Fitting a minibinder to an ABM domain-containing protein

This site on an ABM domain-containing protein poses a problem of mixed chemistry. Its mostly helical surface sets glycine, alanine and phenylalanine among charged side chains, so a binder must cover nonpolar patches while accommodating groups that prefer water. All structures and binding changes here are computed, not measured.

Target sequence: MSEDSKFWASGDWRVSEGREDEFIERWTAFLTWTKKDNEGFRFARLLRDTSEPGHFISFASWSDPDSMSAWKQKPEFAEHFGACKGLCDEMRAGGYVLAVAV

Starting binder, 82 residues in three helices: MSDEELERRLEEYARRHERELREAVERLRRRASAAELEQAAESGRAYIRGYLENGGRPDDLTPDDFEDYAAGYLLYLERRRQ

Predicted starting complex, target first:
């Protein structure tokens, strides 16, 4: 049984006005690299706020905390993360554990 | 942007925030292994490069954003001067 979508990375992204399509492209590149080159990655979603089109929330699911930590330590992570941040007025990132699933 | 222009902008960033970056480096050196310092230097350069190349404003880039990347960037600069 895969009981292990327990560990999550999340970002709250406030994208600069007019840069939203470019942000989606850069996030897609970040996700593509993440999926290709990082063991323990499961899946991710980028969600767009229906009432604030410049506001996005991202989630990425990981099999274990060591895999997630290894991902965050790579220089490629830093470059992709910097690229996405450069398109934003603000962003906040965090790590989470799944509290409940139904 | 060219590699030379990127390096010039990165040096301007380092001068602007010299005190804060130096303090962050001291904190990092107290807790990081040699391998972690090397990774931090490479990651710091990559972070700032990604940021500036994608429209990030140098004035909005602060040492408080991911302190380890900021400290790593100063370490990168110090190493290449050697």
């Amino acid at each position: 049984m895969s009981e292990d979508s327990k560990f999550w990375a999340s970002g709250d992204w406030r994208v600069s006005e007019g840069r939203e399509d470019e942000f989606i492209e850069r996030w897609t590149a970040f996700l593509t690299w993440t999926k290709k080159d990082n063991e323990g990655f499961r899946f991710a979603r980028l969600l767009r706020d229906t009432s604030e089109p410049g506001h996005f929330i991202s989630f990425a699911s990981w099999s274990d905390p060591d895999s997630m930590s290894a991902w965050k330590q790579k220089p490629e992570f830093a470059e992709h993360f910097g690229a996405c941040k450069g398109l934003c007025d603000e962003m906040r990132a965090g790590g989470y554990v799944l509290a409940v699933a139904v | 942007m060219s590699d030379e222009e990127l390096e010039r902008r990165l040096e301007e960033y380092a001068r602007r925030h010299e005190r804060e970056l130096r303090e962050a480096v001291e904190r990092l050196r107290r807790r990081a292994s040699a391998a972690e310092l090397e990774q931090a230097a490479e990651s710091g350069r990559a972070y700032i490069r990604g940021y500036l190349e994608n429209g990030g404003r140098p004035d909005d880039l602060t040492p408080d954003d991911f302190e380890d990347y900021a400290a790593g960037y100063l370490l990168y600069l110090e190493r290449r001067r050697q």

Every mutation is in the binder, and each mutant is built on and compared with the running best, initially the starting design.

1. Q: Tyr47 lies against target Ala78, Phe81, Gly82 and Lys85, and Gly50 grazes target Glu79, Gly82 and Ala83. Asn54 hydrogen-bonds to target Arg19 and Arg26 and touches Ala83. Does Y47T+G50T+N54Q reduce the predicted hold?
A: Yes, greatly, and no reliable pose emerges. Losing the ring or crowding position 50 could be responsible, but the mutations cannot be separated.

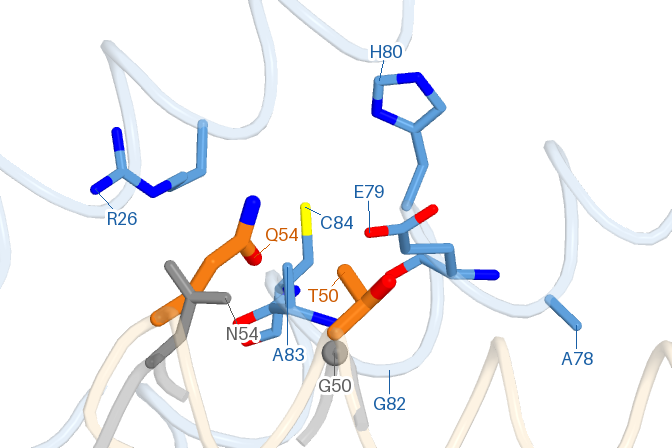
N54Q and G50T overlaid on the earlier pose near target Arg26, Glu79, Gly82 and Ala83, with old side chains gray, new ones orange and target residues blue. Only one of the repeated predictions is pictured each time, with dashes for its possible hydrogen bonds; a bond that most other predictions lack is treated as absent in the text.

2. Q: Gly55, in the binder's loop, brushes target Arg19 and Gly86. Does G55L leave predicted affinity intact?
A: No, it drops. Leucine makes the same faint contacts, while binder Gln39 stops resting against target Gln73. The loop may need glycine's flexibility.

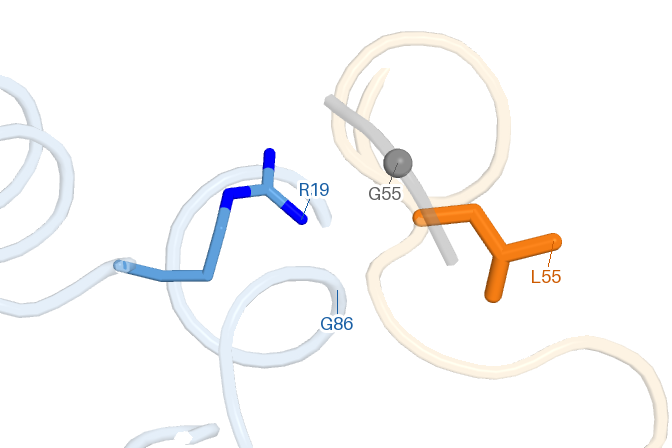
G55L beside target Arg19 and Gly86.

3. Q: Ala46 in helix 2 meets target Pro75 and Glu79, Asn54 bonds to target Arg19 and Arg26, and Asp65 in helix 3 just reaches target Lys85. Is A46G+N54L+D65H worth making?
A: Probably not; predicted binding falls sharply, with no dependable pose. Glycine may loosen the helix, and leucine cannot form asparagine's side-chain hydrogen bond, but neither effect is isolated.

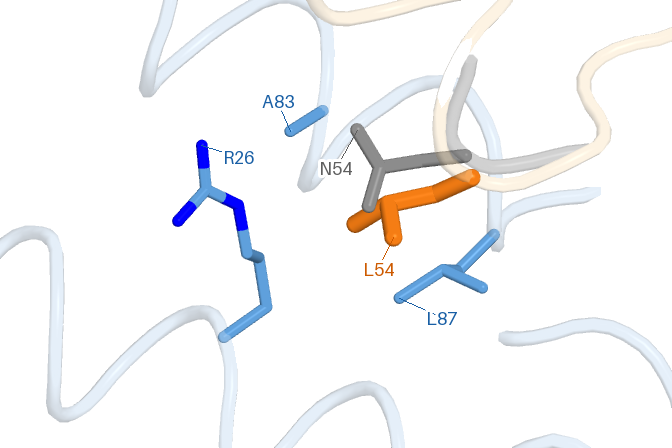
N54L among target Arg26, Ala83 and Leu87.

4. Q: Tyr47 covers target Ala78, Phe81, Gly82 and Lys85. In helix 3, Phe66 touches target Phe81, while binder Arg80 has no lasting partner. Does Y47F+F66A+R80A weaken the modelled hold?
A: No, it becomes firmer, and all three mutations enter the running best. Phe47 keeps the same neighbours, and neither alanine steadily contacts the target. Removing the hydroxyl may suit this largely nonpolar patch, though this mutant alone cannot assign credit.

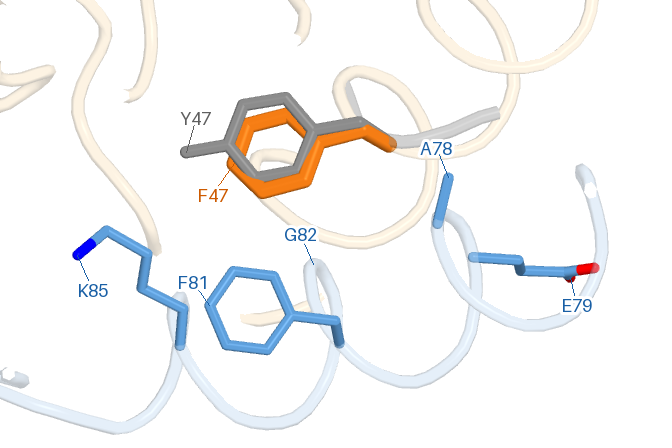
Y47F against target Ala78, Phe81, Gly82 and Lys85.

5. Q: Gln39 in helix 2 rests on target Gln73 and hydrogen-bonds to its backbone. Does Q39Y preserve computed affinity?
A: No, it falls. Tyrosine only skims Gln73 and loses the bond, suggesting that its rigid ring fits here less well than a flexible chain.

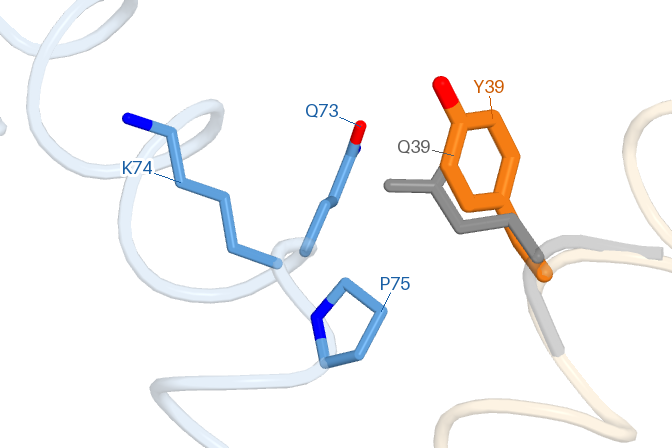
Q39Y near target Gln73, Lys74 and Pro75.

6. Q: Phe47 sits on target Ala78, Phe81, Gly82 and Lys85. Is restoring the hydroxyl with F47Y worthwhile?
A: Probably not; binding is predicted to fall. Tyrosine keeps those contacts and even adds a hydrogen bond to target Lys85, which perhaps fails to repay the cost of stripping water from the hydroxyl. This reversal isolates a preference for phenylalanine.

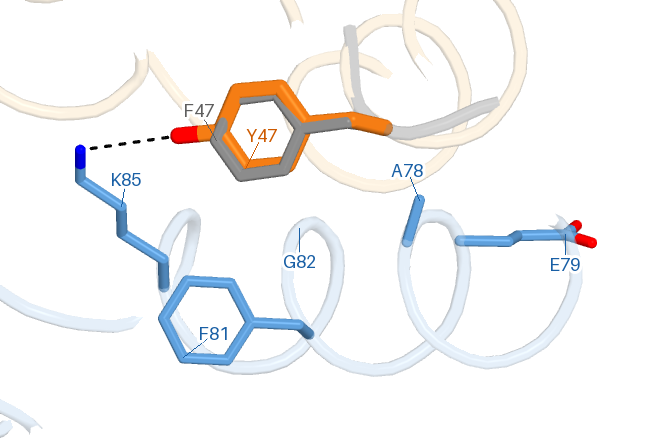
F47Y beside target Ala78, Phe81, Gly82 and Lys85.

7. Q: Asn54 bonds to target Arg19 and Arg26 and touches Ala83 and Leu87. Binder Gly55 grazes target Gly86, whose backbone hydrogen-bonds to that of binder Gly56. Does N54T+G55F+G56T reduce the predicted hold?
A: Yes, it weakens. Thr54 keeps the bond to target Arg19 and trades the Arg26 bond for one to Ala83's backbone. Phe55 leans on target Gly86, but Thr56 loses the backbone bond, and binder Glu53 nears the like-charged target Glu79. The added contact apparently cannot offset these costs.

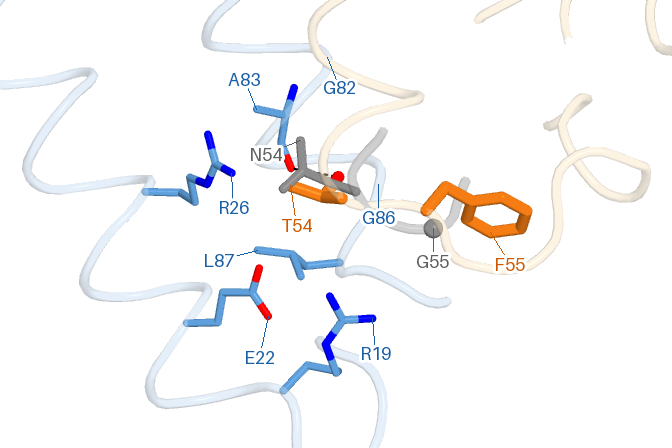
N54T and G55F near target Arg19, Arg26, Ala83 and Gly86.

8. Q: Phe47 covers the patch around target Gly82, Gly50 skims the same target helix, and Asp65 now forms a salt bridge with target Lys85. Does F47V+G50A+D65E leave modelled affinity intact?
A: No, it drops steeply, and the binder cannot be placed confidently. Valine may underfill the ring's space while alanine crowds a close approach, though glutamate could also contribute.

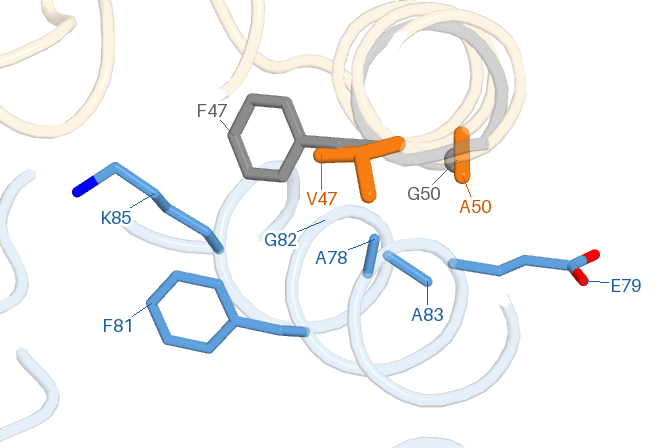
F47V and G50A overlaid on the earlier pose near target Ala78, Phe81, Gly82 and Ala83.

9. Q: Asn54, at the end of helix 2, hydrogen-bonds to the positively charged target Arg26. Is N54D worth making?
A: Probably not; weaker binding is predicted. Aspartate gains a salt bridge to Arg26, but binder Gly56 and Asp65 lose their respective bond and bridge to target Gly86 and Lys85. Binder Glu53 also approaches target Glu79. One attractive pair seems to come at its neighbours' expense.

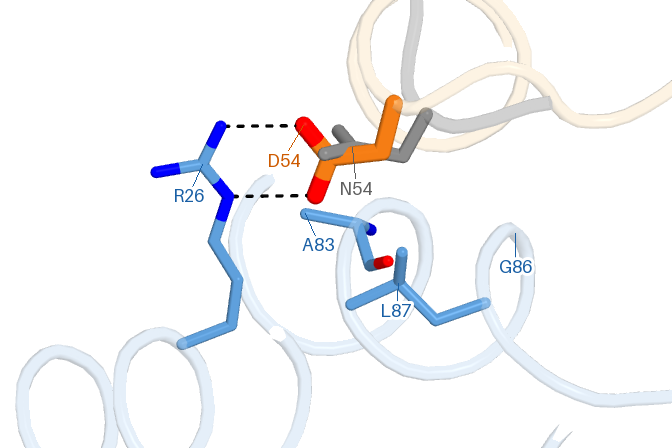
N54D with target Arg26, Ala83, Gly86 and Leu87.

10. Q: Gly50 lies near target Glu79, Gly56 bonds to target Gly86, and Tyr69 in helix 3 contacts target Ala78 and Phe81. Does G50E+G56A+Y69I loosen the computed hold?
A: Yes, severely, leaving no trustworthy pose. Glutamate plausibly brings bulk and repulsion near target Glu79, but the altered loop and missing ring are also candidates.

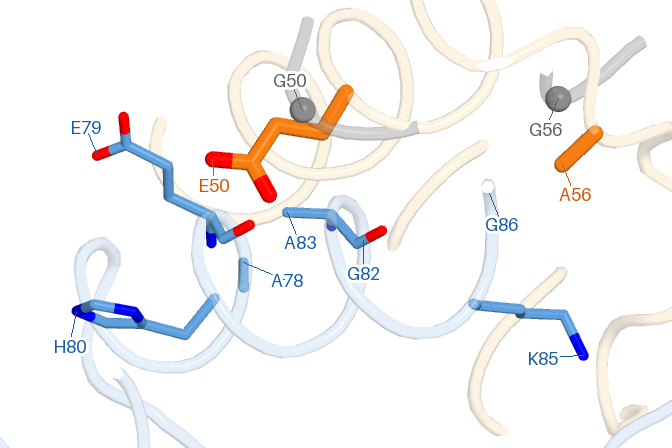
G50E and G56A overlaid on the earlier pose near target Glu79, Gly82 and Gly86.

11. Q: Asp65 lies against target Lys85 and pairs with its charge. Does D65F preserve predicted affinity?
A: No, it drops a long way. Phenylalanine still touches the lysine but cannot form a salt bridge, and binder Glu42 loses contact with target Pro75. Contact alone appears a poor substitute for complementary charge.

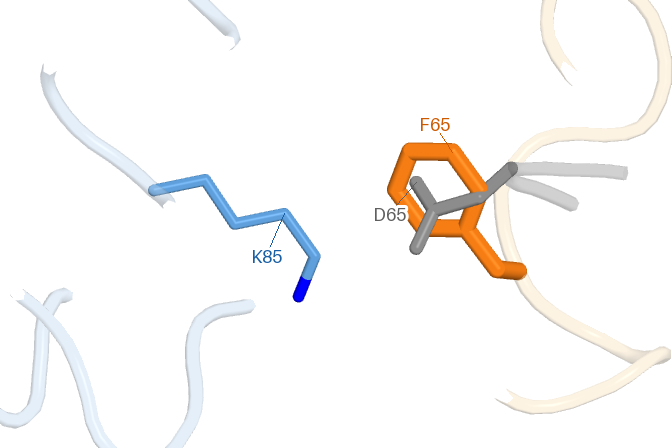
D65F beside target Lys85.

12. Q: Gln39 bonds to target Gln73, Asn54 to target Arg19 and Arg26, and Asp65 pairs with target Lys85. Is Q39M+N54V+D65E worthwhile?
A: Probably not; predicted binding falls heavily, and no convincing pose is found. Methionine and valine remove hydrogen-bonding amides, while glutamate extends the charge's reach, so several polar contacts may fail together.

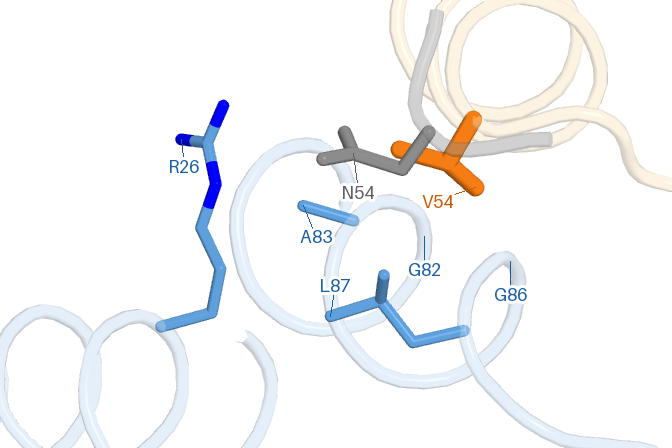
N54V overlaid on the earlier pose near target Arg26, Ala83 and Leu87.

13. Q: Ser43 in helix 2 only grazes target Gln73, Lys74, Pro75 and Ala78. Does S43R reduce the modelled hold?
A: No, it becomes firmer, and this mutant is the new running best. Arginine settles against target Gln73, although binder Gln39 loses its hydrogen bond there. The longer chain probably reaches surface that serine cannot; no salt bridge is seen.

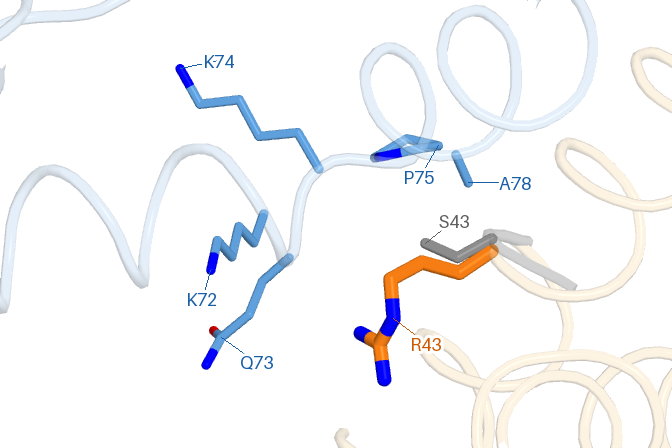
S43R near target Lys72, Gln73, Lys74 and Pro75.

14. Q: Tyr51 in helix 2 covers target Gly82, Lys85 and Gly86. In the binder's loop, Gly56 bonds to that Gly86, and Arg57 has no steady partner. Does Y51H+G56N+R57A leave computed affinity intact?
A: No, it plunges, and the binder's placement becomes uncertain. A smaller, more polar ring may cover the target glycines poorly, or the loop may change shape.

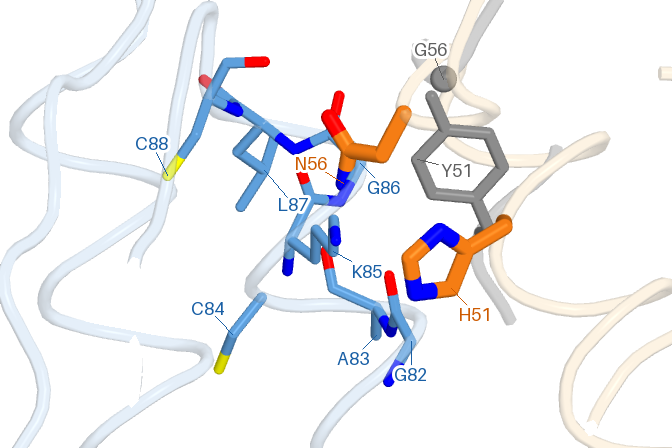
Y51H and G56N overlaid on the earlier pose near target Gly82, Lys85 and Gly86.

15. Q: Glu18 in helix 1 makes no lasting target contact, Phe47 occupies the patch around target Phe81, and loop residue Thr62 brushes target Lys85. Is E18R+F47Y+T62L worth making?
A: Probably not; a large loss of binding is predicted. Tyr47 again bonds to target Lys85, and binder Arg43 gains a bond to target Gln73's backbone, but binder Asn54 loses its bond to target Arg26. Neither Arg18 nor Leu62 steadily touches the target. The hydroxyl probably contributes, as in mutant 6, but may not explain the whole loss.

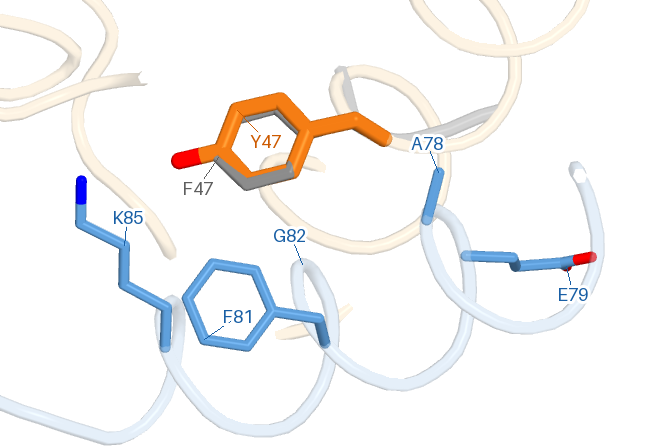
F47Y among target Ala78, Phe81, Gly82 and Lys85.

16. Q: Pro63, at the start of helix 3, has no persistent target contact. Does P63D reduce the predicted hold?
A: No, it is essentially unaffected, and the running best keeps proline. Aspartate finds no steady partner either, presumably because this position lies outside the interface.

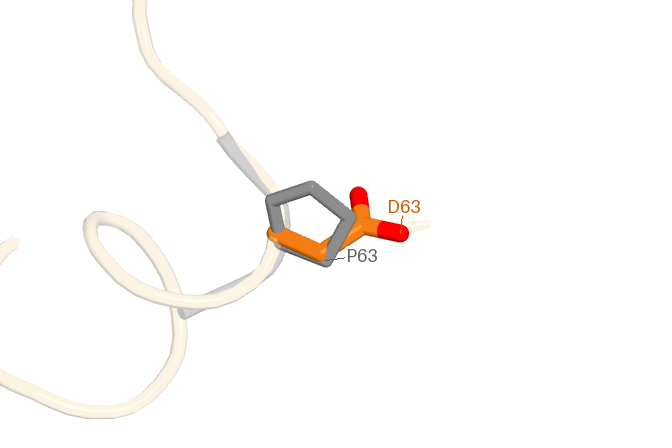
P63D, with no target residue close enough to draw.

The overall best is mutant 13, which carries S43R+Y47F+F66A+R80A and has a confidently modelled interface. It is predicted to bind far better than the starting design.

Final sequence: MSDEELERRLEEYARRHERELREAVERLRRRASAAELEQAAERGRAFIRGYLENGGRPDDLTPDDAEDYAAGYLLYLERARQ

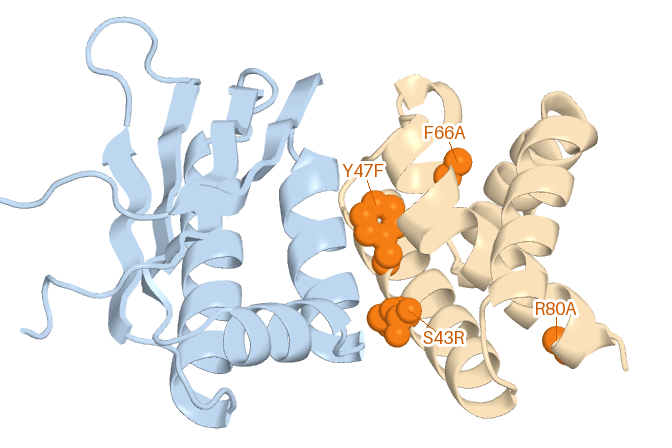
The final complex, with the target pale blue, the binder pale orange and side chains that differ from the start as orange spheres.

The predictions favor aromatic cover for the target helix from Ala78 to Gly86, supplied by binder Phe47, Tyr51 and Tyr69. Phenylalanine outperforms tyrosine at 47, whereas the other two rings are changed only in combinations. At one edge, binder Glu42 and Ala46 meet target Pro75, and the long Arg43 reaches target Gln73. At the other, the predictions favor Asn54's neutral amide by target Arg26 and its backbone by Arg19, Gly56 against target Gly86's backbone, and Asp65's negative charge opposite target Lys85.

They argue against an aromatic ring at binder position 39 or 65, bulk at 55, and replacing Asn54. Keeping Gly50 and Gly56 also looks prudent, although that evidence comes from combined mutations. Above all, they discourage adding a hydrogen bond or salt bridge without checking what the rest of the interface gives up for it.